The target's only tryptophan sits in a loop beside a helix bearing lysine, glutamine and isoleucine side chains, at the site approached by a 126-residue nanobody. The target is the S4 RNA-binding domain of ribosomal small subunit pseudouridine synthase A from Vibrio parahaemolyticus serotype O3:K6. All structures and binding outcomes here are computed, and none comes from an experiment.

Target sequence: MRLDKYLCDALGATRKQATKIIKSGEVLVDGEVQKSGSFKVPEGGVVEWDGREVGAPGPRYIMLYKP

Starting nanobody: EVQLLESGGGLVQAGDSLRLSCAASGRTSRLFIMGWFRQAPGKEREFVAAIDLIDGSAYYADSVKGRFTISRDNAKNTVYLQMNSLKPEDTAIYYCAANLIGGDEDEYSEEAYSYWGQGTQVTVSS

The predicted pose of the binder on its target:
């Protein structure tokens, strides 16, 4: 998946905003700064922005609450 | 969800300087823009300045360009408006405004801002 599309999906960003975010130099993919929106995020790759993982799933469990 | 709190308003004389602050709290991680609007008595609210929180680009109304400077302290989620060479026509209530990623990208239009502060009065006497 393209990095710019990844951020649009994960943040609700517009394409223009995603491009600004990527070009700022504050986006990491697997620990490396990426400045190209066309960069292909590897399957299972970790994307970070602003010191936080973006679009990553948290622990995948279902908590069933019963009264 | 996002709360904006202005401070730094007051009464000054023409030619003086004043610095306004706007602190953002709540869910601030997705803010993409913060800015300032002002409303003088009997007039429509008008754009003053804005700063893009992603790339740091600043935007100014022509009437304040060269006199006002907008800046951000990322560590404090706060933006500042440094107002130099103040004139009586700068007298207004100054409102902080902000929007989240995915919102309108017309920095100059008040319709592009979803969150607003209560305003702080700036009075410039001649």
């Amino acid at each position: 998946m393209r990095l710019d599309k990844y951020l649009c999906d994960a943040l609700g960003a517009t394409r223009k905003q995603a491009t600004k975010i990527i070009k700022s130099g504050e986006v990491l993919v697997d620990g490396e700064v990426q400045k190209s929106g066309s960069f292909k995020v590897p399957e299972g790759g970790v994307v970070e922005w602003d010191g936080r993982e973006v679009g990553a799933p948290g622990p995948r469990y279902i908590m069933l609450y019963k009264p | 969800e996002v709360q904006l709190l202005e401070s730094g308003g007051g009464l000054v004389q023409a030619g003086d300087s004043l610095r306004l602050s706007c602190a953002a709290s709540g869910r601030t991680s997705r803010l993409f823009i913060m800015g300032w609007f002002r409303q003088a008595p009997g007039k429509e609210r008008e754009f003053v300045a804005a700063i893009d929180l992603i790339d740091g680009s600043a935007y100014y109304a022509d009437s304040v360009k060269g006199r006002f400077t907008i800046s951000r302290d990322n560590a404090k989620n706060t933006v500042y408006l440094q107002m130099n060479s103040l004139k009586p026509e700068d007298t207004a209530i100054y409102y902080c405004a902000a929007n989240l990623i995915g919102g309108d990208e017309d920095e100059y239009s008040e319709e592009a801002y979803s969150y607003w502060g209560q305003g702080t009065q700036v009075t410039v006497s001649s």

Numbering runs sequentially along each chain and follows no antibody scheme. Each round mutates the working design, the best binder up to that point.

## Round 1: D55T, G102S and G103D

D55T replaces a CDR2 aspartate that grazes target Lys20. In CDR3, G102S replaces a glycine whose backbone hydrogen-bonds to target Gln17, and G103D one that skirts target Thr14 and Gln17. In this variant, the predicted interaction is weakened. No reliable pose emerges, and the three effects cannot be separated.

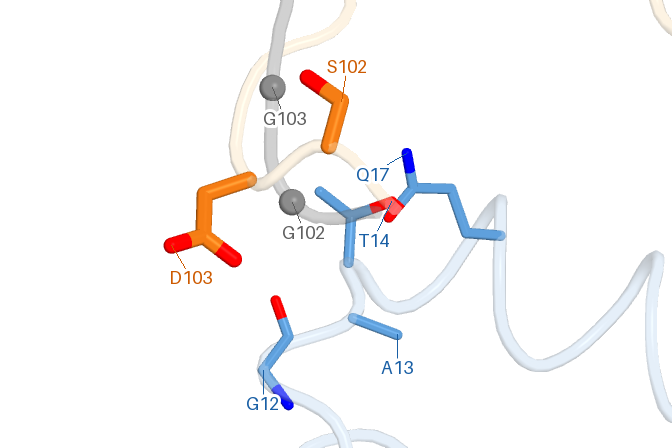
G102S and G103D near target Thr14 and Gln17, with old side chains in gray, new ones in orange and target residues in blue. Here and below, any dashes link polar atoms that lie close in one sampled model; the text counts only contacts that most of the models share.

## Round 2: F32Y

F32Y adds a hydroxyl to a CDR1 ring that lightly touches target Gln17. Per the model, it probably leaves recognition of the target intact. The variant's placement is uncertain, so the hydroxyl has no identifiable partner, and the working design keeps Phe32.

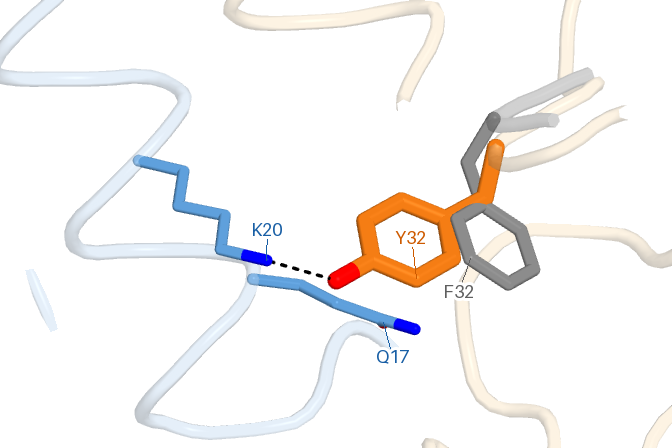
F32Y beside target Gln17 and Lys20.

## Round 3: I101Q

I101Q replaces the CDR3 isoleucine resting against target Ala13 and Trp49. Binding is expected to decrease relative to the working design. The new contacts are unresolved, but a polar amide is probably a poor substitute for a branched hydrocarbon against a methyl group and an indole ring.

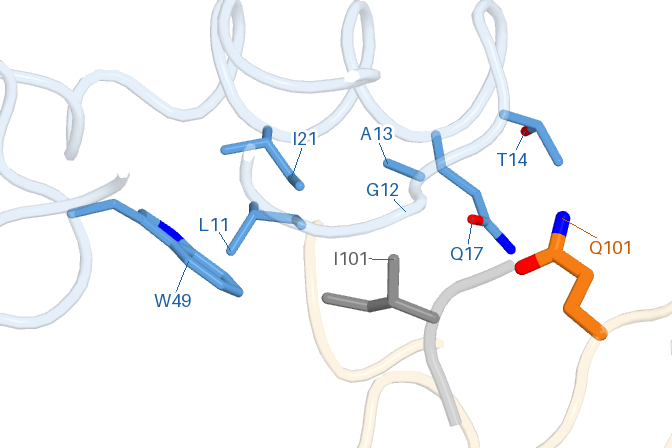
I101Q laid onto the earlier design's pose, with target Ala13, Ile21 and Trp49.

## Round 4: I54Y

I54Y places an aromatic ring in CDR2, where isoleucine lies against target Lys20 and Ile21. The variant is expected to surpass the working design in binding, and takes its place.

Tyr54 keeps both contacts and extends to target Ser24. Elsewhere, binder Ser29 gains a hydrogen bond to target Asp50, binder Asp55 a salt bridge to target Lys20, and binder Ile101 contact with target Ile21. The larger ring probably covers more of the helix and helps the neighboring loops settle.

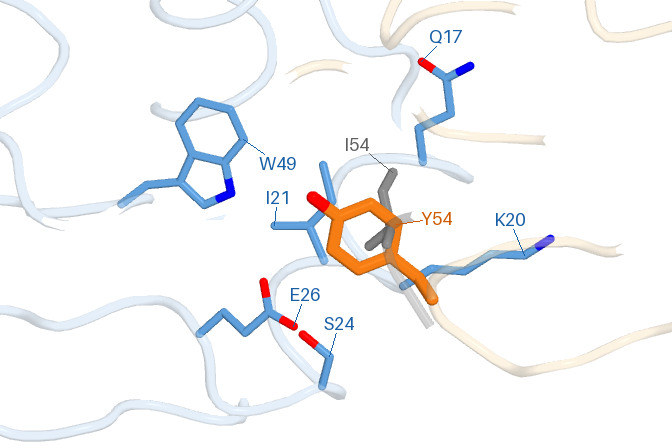
I54Y among target Lys20, Ile21, Ser24, Glu26 and Trp49.

## Round 5: G102S

G102S, now alone, adds a side chain where the CDR3 backbone hydrogen-bonds to target Gln17. The mutation makes predicted binding much weaker. No dependable complex is obtained. The close approach may leave no room for a side chain, or may require backbone angles that favor glycine.

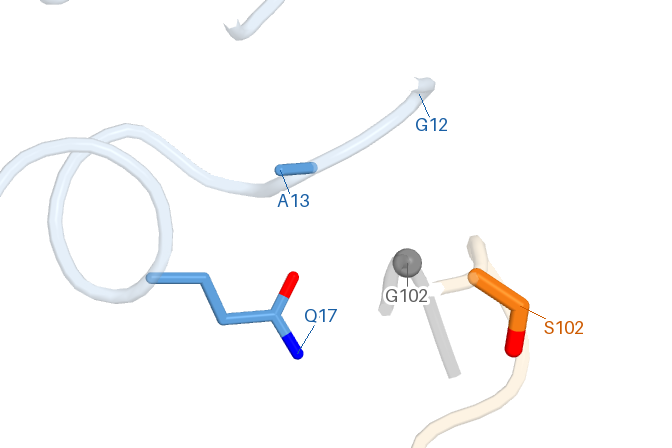
G102S near target Gly12, Ala13 and Gln17.

## Round 6: S29Y, F32W and L100Y

S29Y replaces the serine hydrogen-bonded to target Asp50, F32W the ring now lying against target Gln17 and Lys20, and L100Y a CDR3 leucine that brushes Gln17. Carrying all three, the binder forms a modelled interaction far weaker than that of the working design. It cannot be placed with confidence. Three larger side chains may crowd the interface, though none can be singled out.

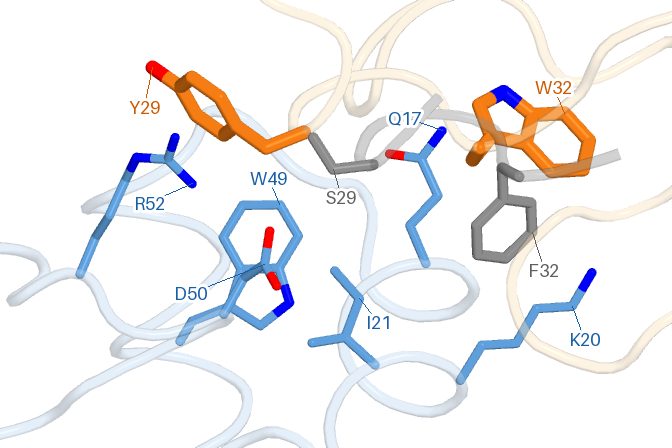
S29Y and F32W with target Gln17, Lys20, Trp49 and Asp50.

## Round 7: D55N, L100D and E105D

D55N neutralizes a salt-bridge partner of target Lys20, L100D puts a charge near target Gln17, and E105D shortens the CDR3 glutamate hydrogen-bonded to target Thr14. In this variant, the computed interaction is weakened.

Asn55 only grazes Lys20, and Asp100 stays marginal. Asp105 hydrogen-bonds to Thr14 and Gln17, the binder's Gly103 backbone also bonds to Gln17, and binder Lys76 pairs with target Glu26. The lost bridge to Lys20 may outweigh these gains, although Asp100 could carry its own cost.

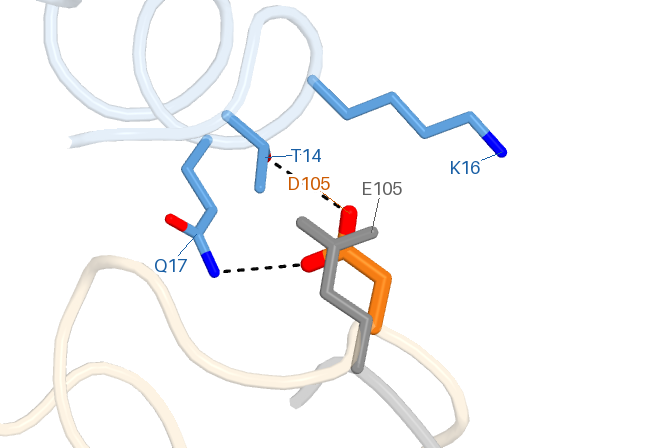
E105D beside target Thr14, Lys16 and Gln17.

## Round 8: Y54N

Y54N exchanges the ring spanning target Lys20, Ile21 and Ser24 for a small amide. Per the model, it probably impairs recognition severely. No clear binding geometry results, but asparagine seems too short and polar to cover this part of the helix.

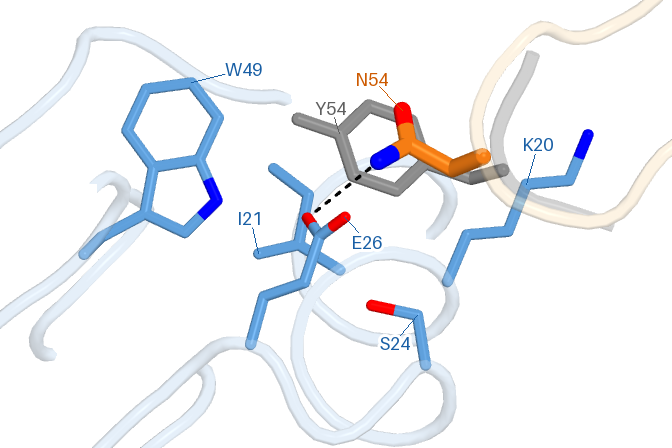
Y54N with target Lys20, Ile21 and Ser24.

## Round 9: D52E

D52E lengthens a CDR2 acid that forms a salt bridge with target Lys20. With this variant, binding is expected to increase, and it becomes the working design.

Glu52 retains the bridge and also lies against the lysine, while binder Phe32 and Tyr54 give up their packing there. The extra methylene plausibly lets one residue supply both charge pairing and close contact.

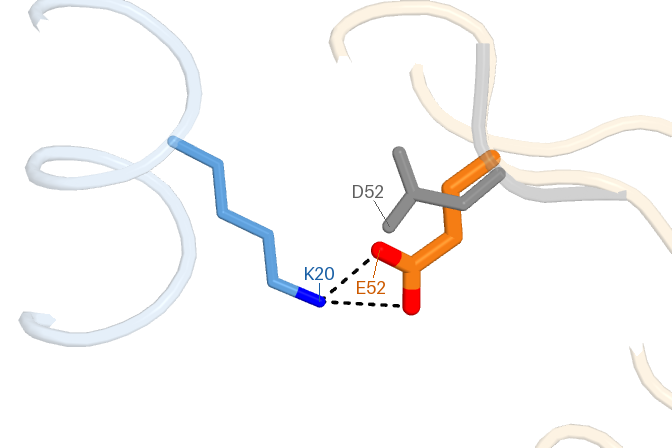
D52E facing target Lys20.

## Round 10: N99L

N99L replaces a CDR3 asparagine that has no lasting contact with the target. The variant is expected to fall short of the working design in binding. Leu99 just reaches target Gln17, and binder Phe32 regains contact with target Lys20. These contacts do not explain the decline.

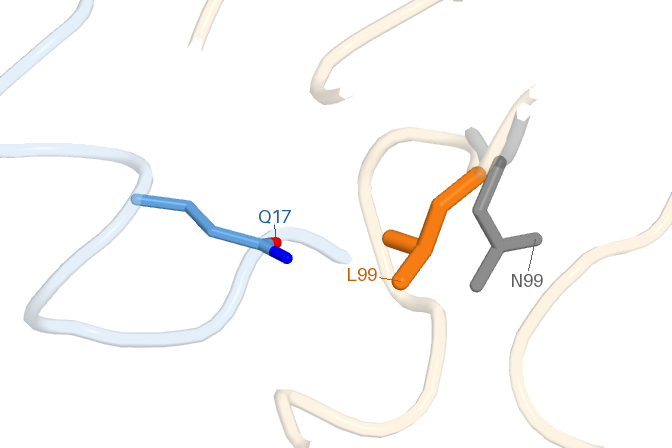
N99L near target Gln17.

## Round 11: D55E

D55E lengthens the other CDR2 acid that touches and forms a salt bridge with target Lys20. The mutation makes predicted binding weaker.

Glu55 lies against target Lys20 and Lys23 without the bridge. Binder Phe32 gains contact with Lys20, and binder Glu105 with target Lys16. The extension that helps at binder position 52 probably carries this carboxylate out of pairing position, so charge alone appears insufficient.

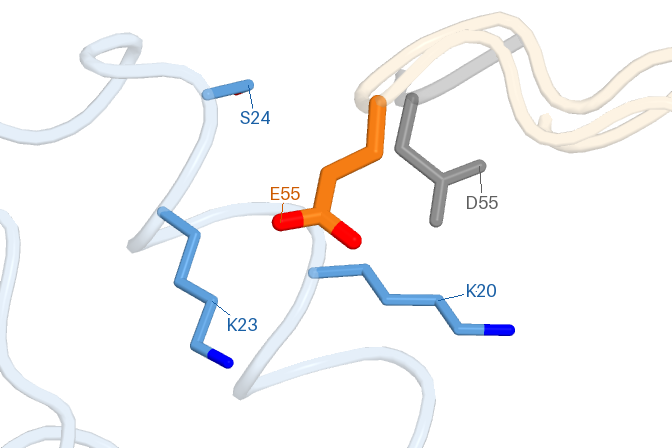
D55E with target Lys20, Lys23 and Ser24.

## Round 12: Y59W

Y59W enlarges a CDR2 aromatic residue in glancing contact with target Lys20. Carrying it, the binder forms a predicted interaction weaker than that of the working design. Trp59 makes no persistent target contact, and so small a change leaves the reason unclear.

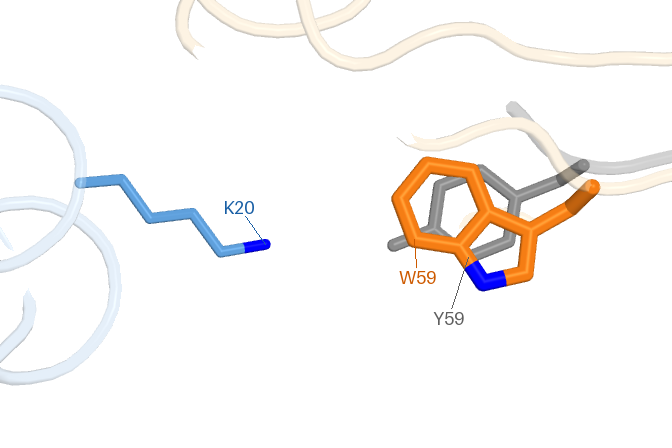
Y59W near target Lys20.

## Round 13: Y54I

Y54I restores the starting residue where tyrosine now covers target Ile21, Ser24 and Glu26 and hydrogen-bonds to target Trp49. In this variant, the modelled interaction is greatly weakened.

Ile54 reaches only Ile21. Binder Asp55 also loses its packing against target Lys20, and binder Ile101 against Ile21. This mirrors round 4 and suggests that tyrosine both supplies its own contacts and supports those of its neighbors.

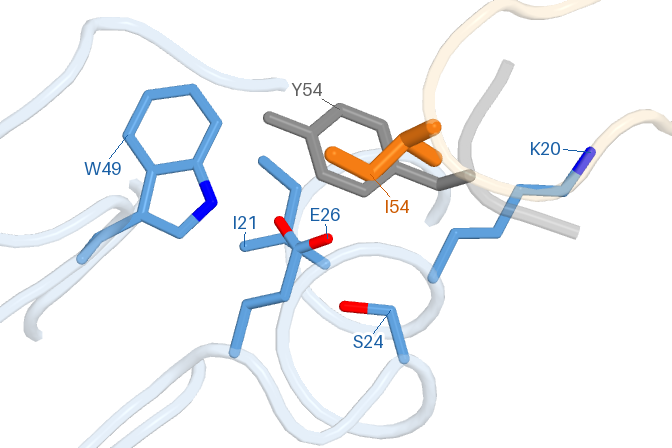
Y54I among target Ile21, Ser24, Glu26 and Trp49.

## Round 14: R30F, F32S and Y54E

R30F removes the CDR1 arginine hydrogen-bonded to the backbone of target Leu11, F32S the ring against target Gln17, and Y54E the tyrosine engaging target Ile21, Ser24, Glu26 and Trp49. Per the model, the combination probably impairs recognition severely. No trustworthy pose is found. Losing Tyr54 is costly in rounds 8 and 13 and could suffice, but the other mutations may contribute.

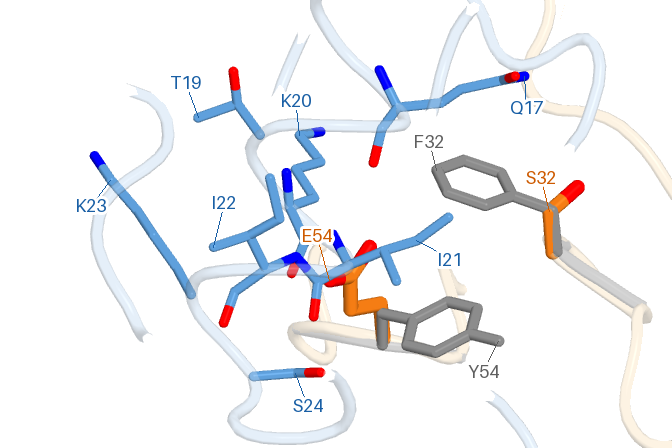
Y54E and F32S laid onto the earlier design's pose, with target Gln17, Lys20, Ile21 and Ser24.

## Round 15: M34V, E105D and S114A

M34V in CDR1 and S114A in CDR3 alter residues without stable target contacts, while E105D shortens the acid that touches and hydrogen-bonds to target Thr14. Binding is expected to decrease relative to the working design.

Val34 and Ala114 remain out of contact, and Asp105 only skims target Thr14, Lys16 and Gln17. The lost hydrogen bond may matter, but Asp105 makes it in round 7, so its reach probably depends on the accompanying mutations.

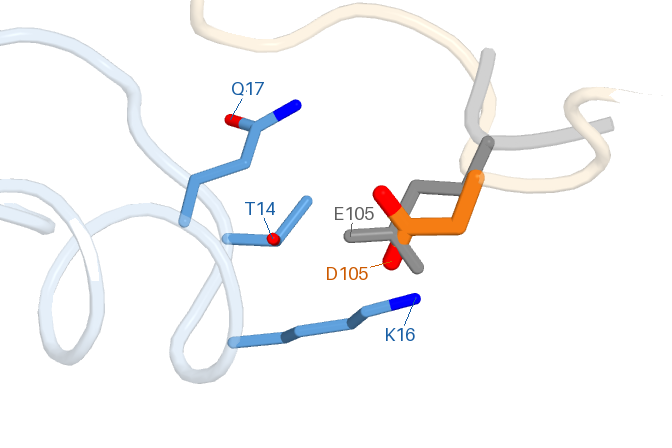
E105D with target Thr14, Lys16 and Gln17.

## Round 16: A58T

A58T introduces a branched, polar side chain at a CDR2 position away from the target. The variant is expected to roughly equal the working design in binding. Thr58 likewise finds no target partner, which probably explains the tolerance, and the binder keeps Ala58.

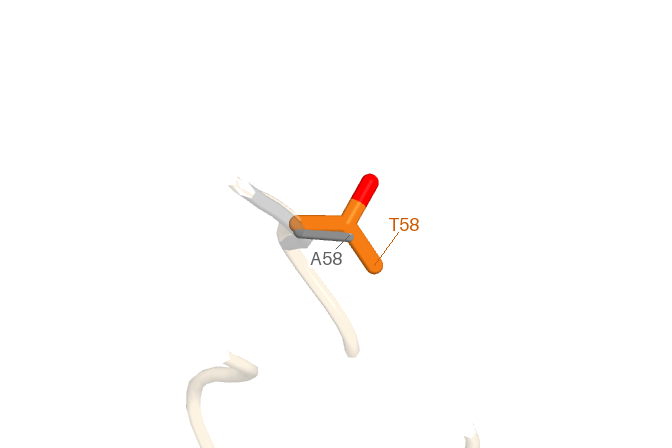
A58T, with no target residue close enough to be drawn.

## Round 17: E52Y

E52Y replaces the glutamate that lies against target Lys20 and pairs with its charge. The mutation makes computed binding much weaker. The pose is undetermined, but a bulky neutral ring cannot form the salt bridge that both acids make here, which is the likely cost.

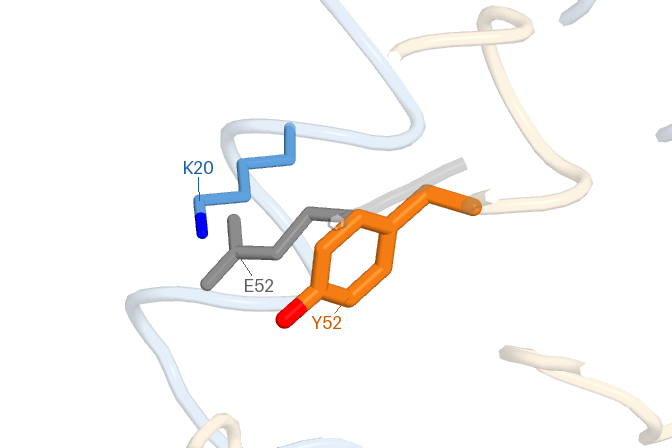
E52Y facing target Lys20.

## Round 18: I33L, N99L and E105D

I33L in CDR1 and N99L in CDR3 change residues lacking steady contacts, and E105D again shortens the acid bonded to target Thr14. Carrying these, the binder forms a predicted interaction stronger than that of the working design, and all three are carried forward.

Leu33 stays off the target and Leu99 brushes target Gln17. Asp105 hydrogen-bonds to Thr14 and Gln17 and rests against Thr14 and target Lys16. The binder's Gly103 backbone gains a bond to Gln17, and its Phe32 gains packing against target Lys20 as its Asp55 loses it.

The richer hydrogen bonding around Gln17 may explain the gain. However, N99L alone is unfavorable and E105D appears in two unfavorable combinations, so the credit belongs to the set.

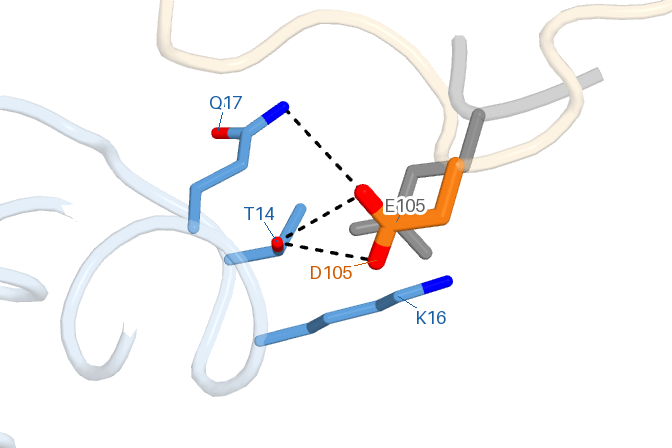
E105D alongside target Thr14, Lys16 and Gln17.

## Round 19: D55N

D55N, this time alone, swaps the aspartate bridging to target Lys20 for an amide of similar size. In this variant, the predicted interaction is greatly weakened. No convincing pose emerges. Because the shape scarcely changes, loss of charge pairing is the likely cause, consistent with rounds 7 and 11.

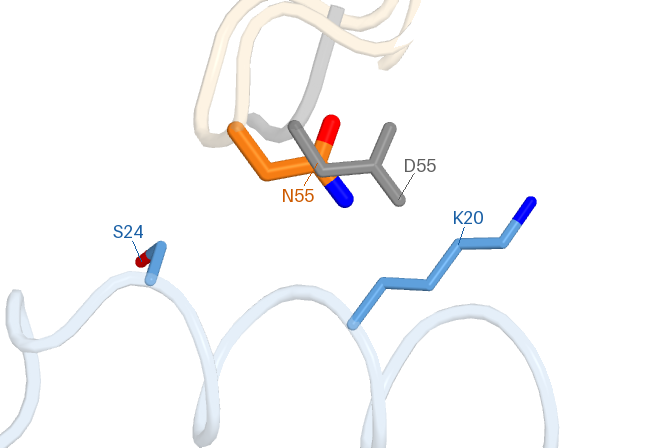
D55N near target Lys20 and Ser24.

## The final design

The best design is that of round 18, carrying I33L, D52E, I54Y, N99L and E105D. It is predicted to bind far better than the starting nanobody, and its interface is modelled with confidence.

Final sequence: EVQLLESGGGLVQAGDSLRLSCAASGRTSRLFLMGWFRQAPGKEREFVAAIELYDGSAYYADSVKGRFTISRDNAKNTVYLQMNSLKPEDTAIYYCAALLIGGDDDEYSEEAYSYWGQGTQVTVSS

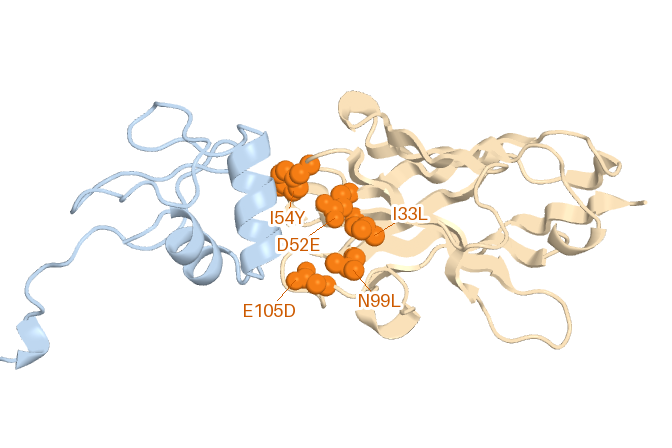
The final complex, with the target in pale blue, the binder in pale orange and side chains that differ from the start as orange spheres.

## What the target wants from a binder

The predictions favor two binder acids paired with target Lys20, each of a particular length: glutamate at 52 and aspartate at 55. Between them they favor Tyr54, which covers target Ile21, Ser24 and Glu26 and hydrogen-bonds to target Trp49.

In CDR3, they favor hydrophobic Ile101 against target Ala13, Ile21 and Trp49, and glycine at 102, whose backbone joins that of Gly103 in bonding to target Gln17. Binder Asp105 engages target Thr14 and Gln17, but is favored only alongside Leu33 and Leu99 among the combinations tried. In CDR1, Ser29 bonds to target Asp50, Arg30 to the backbone of target Leu11, and Phe32 rests on target Gln17 and Lys20. Of these three, only position 32 is tested alone, and it tolerates tyrosine.

The predictions disfavor neutralizing either CDR2 acid, shrinking binder Tyr54, putting a polar amide at 101 or adding a side chain at 102. They also count against tryptophan at 59 and against enlarging binder positions 29, 32 and 100 together.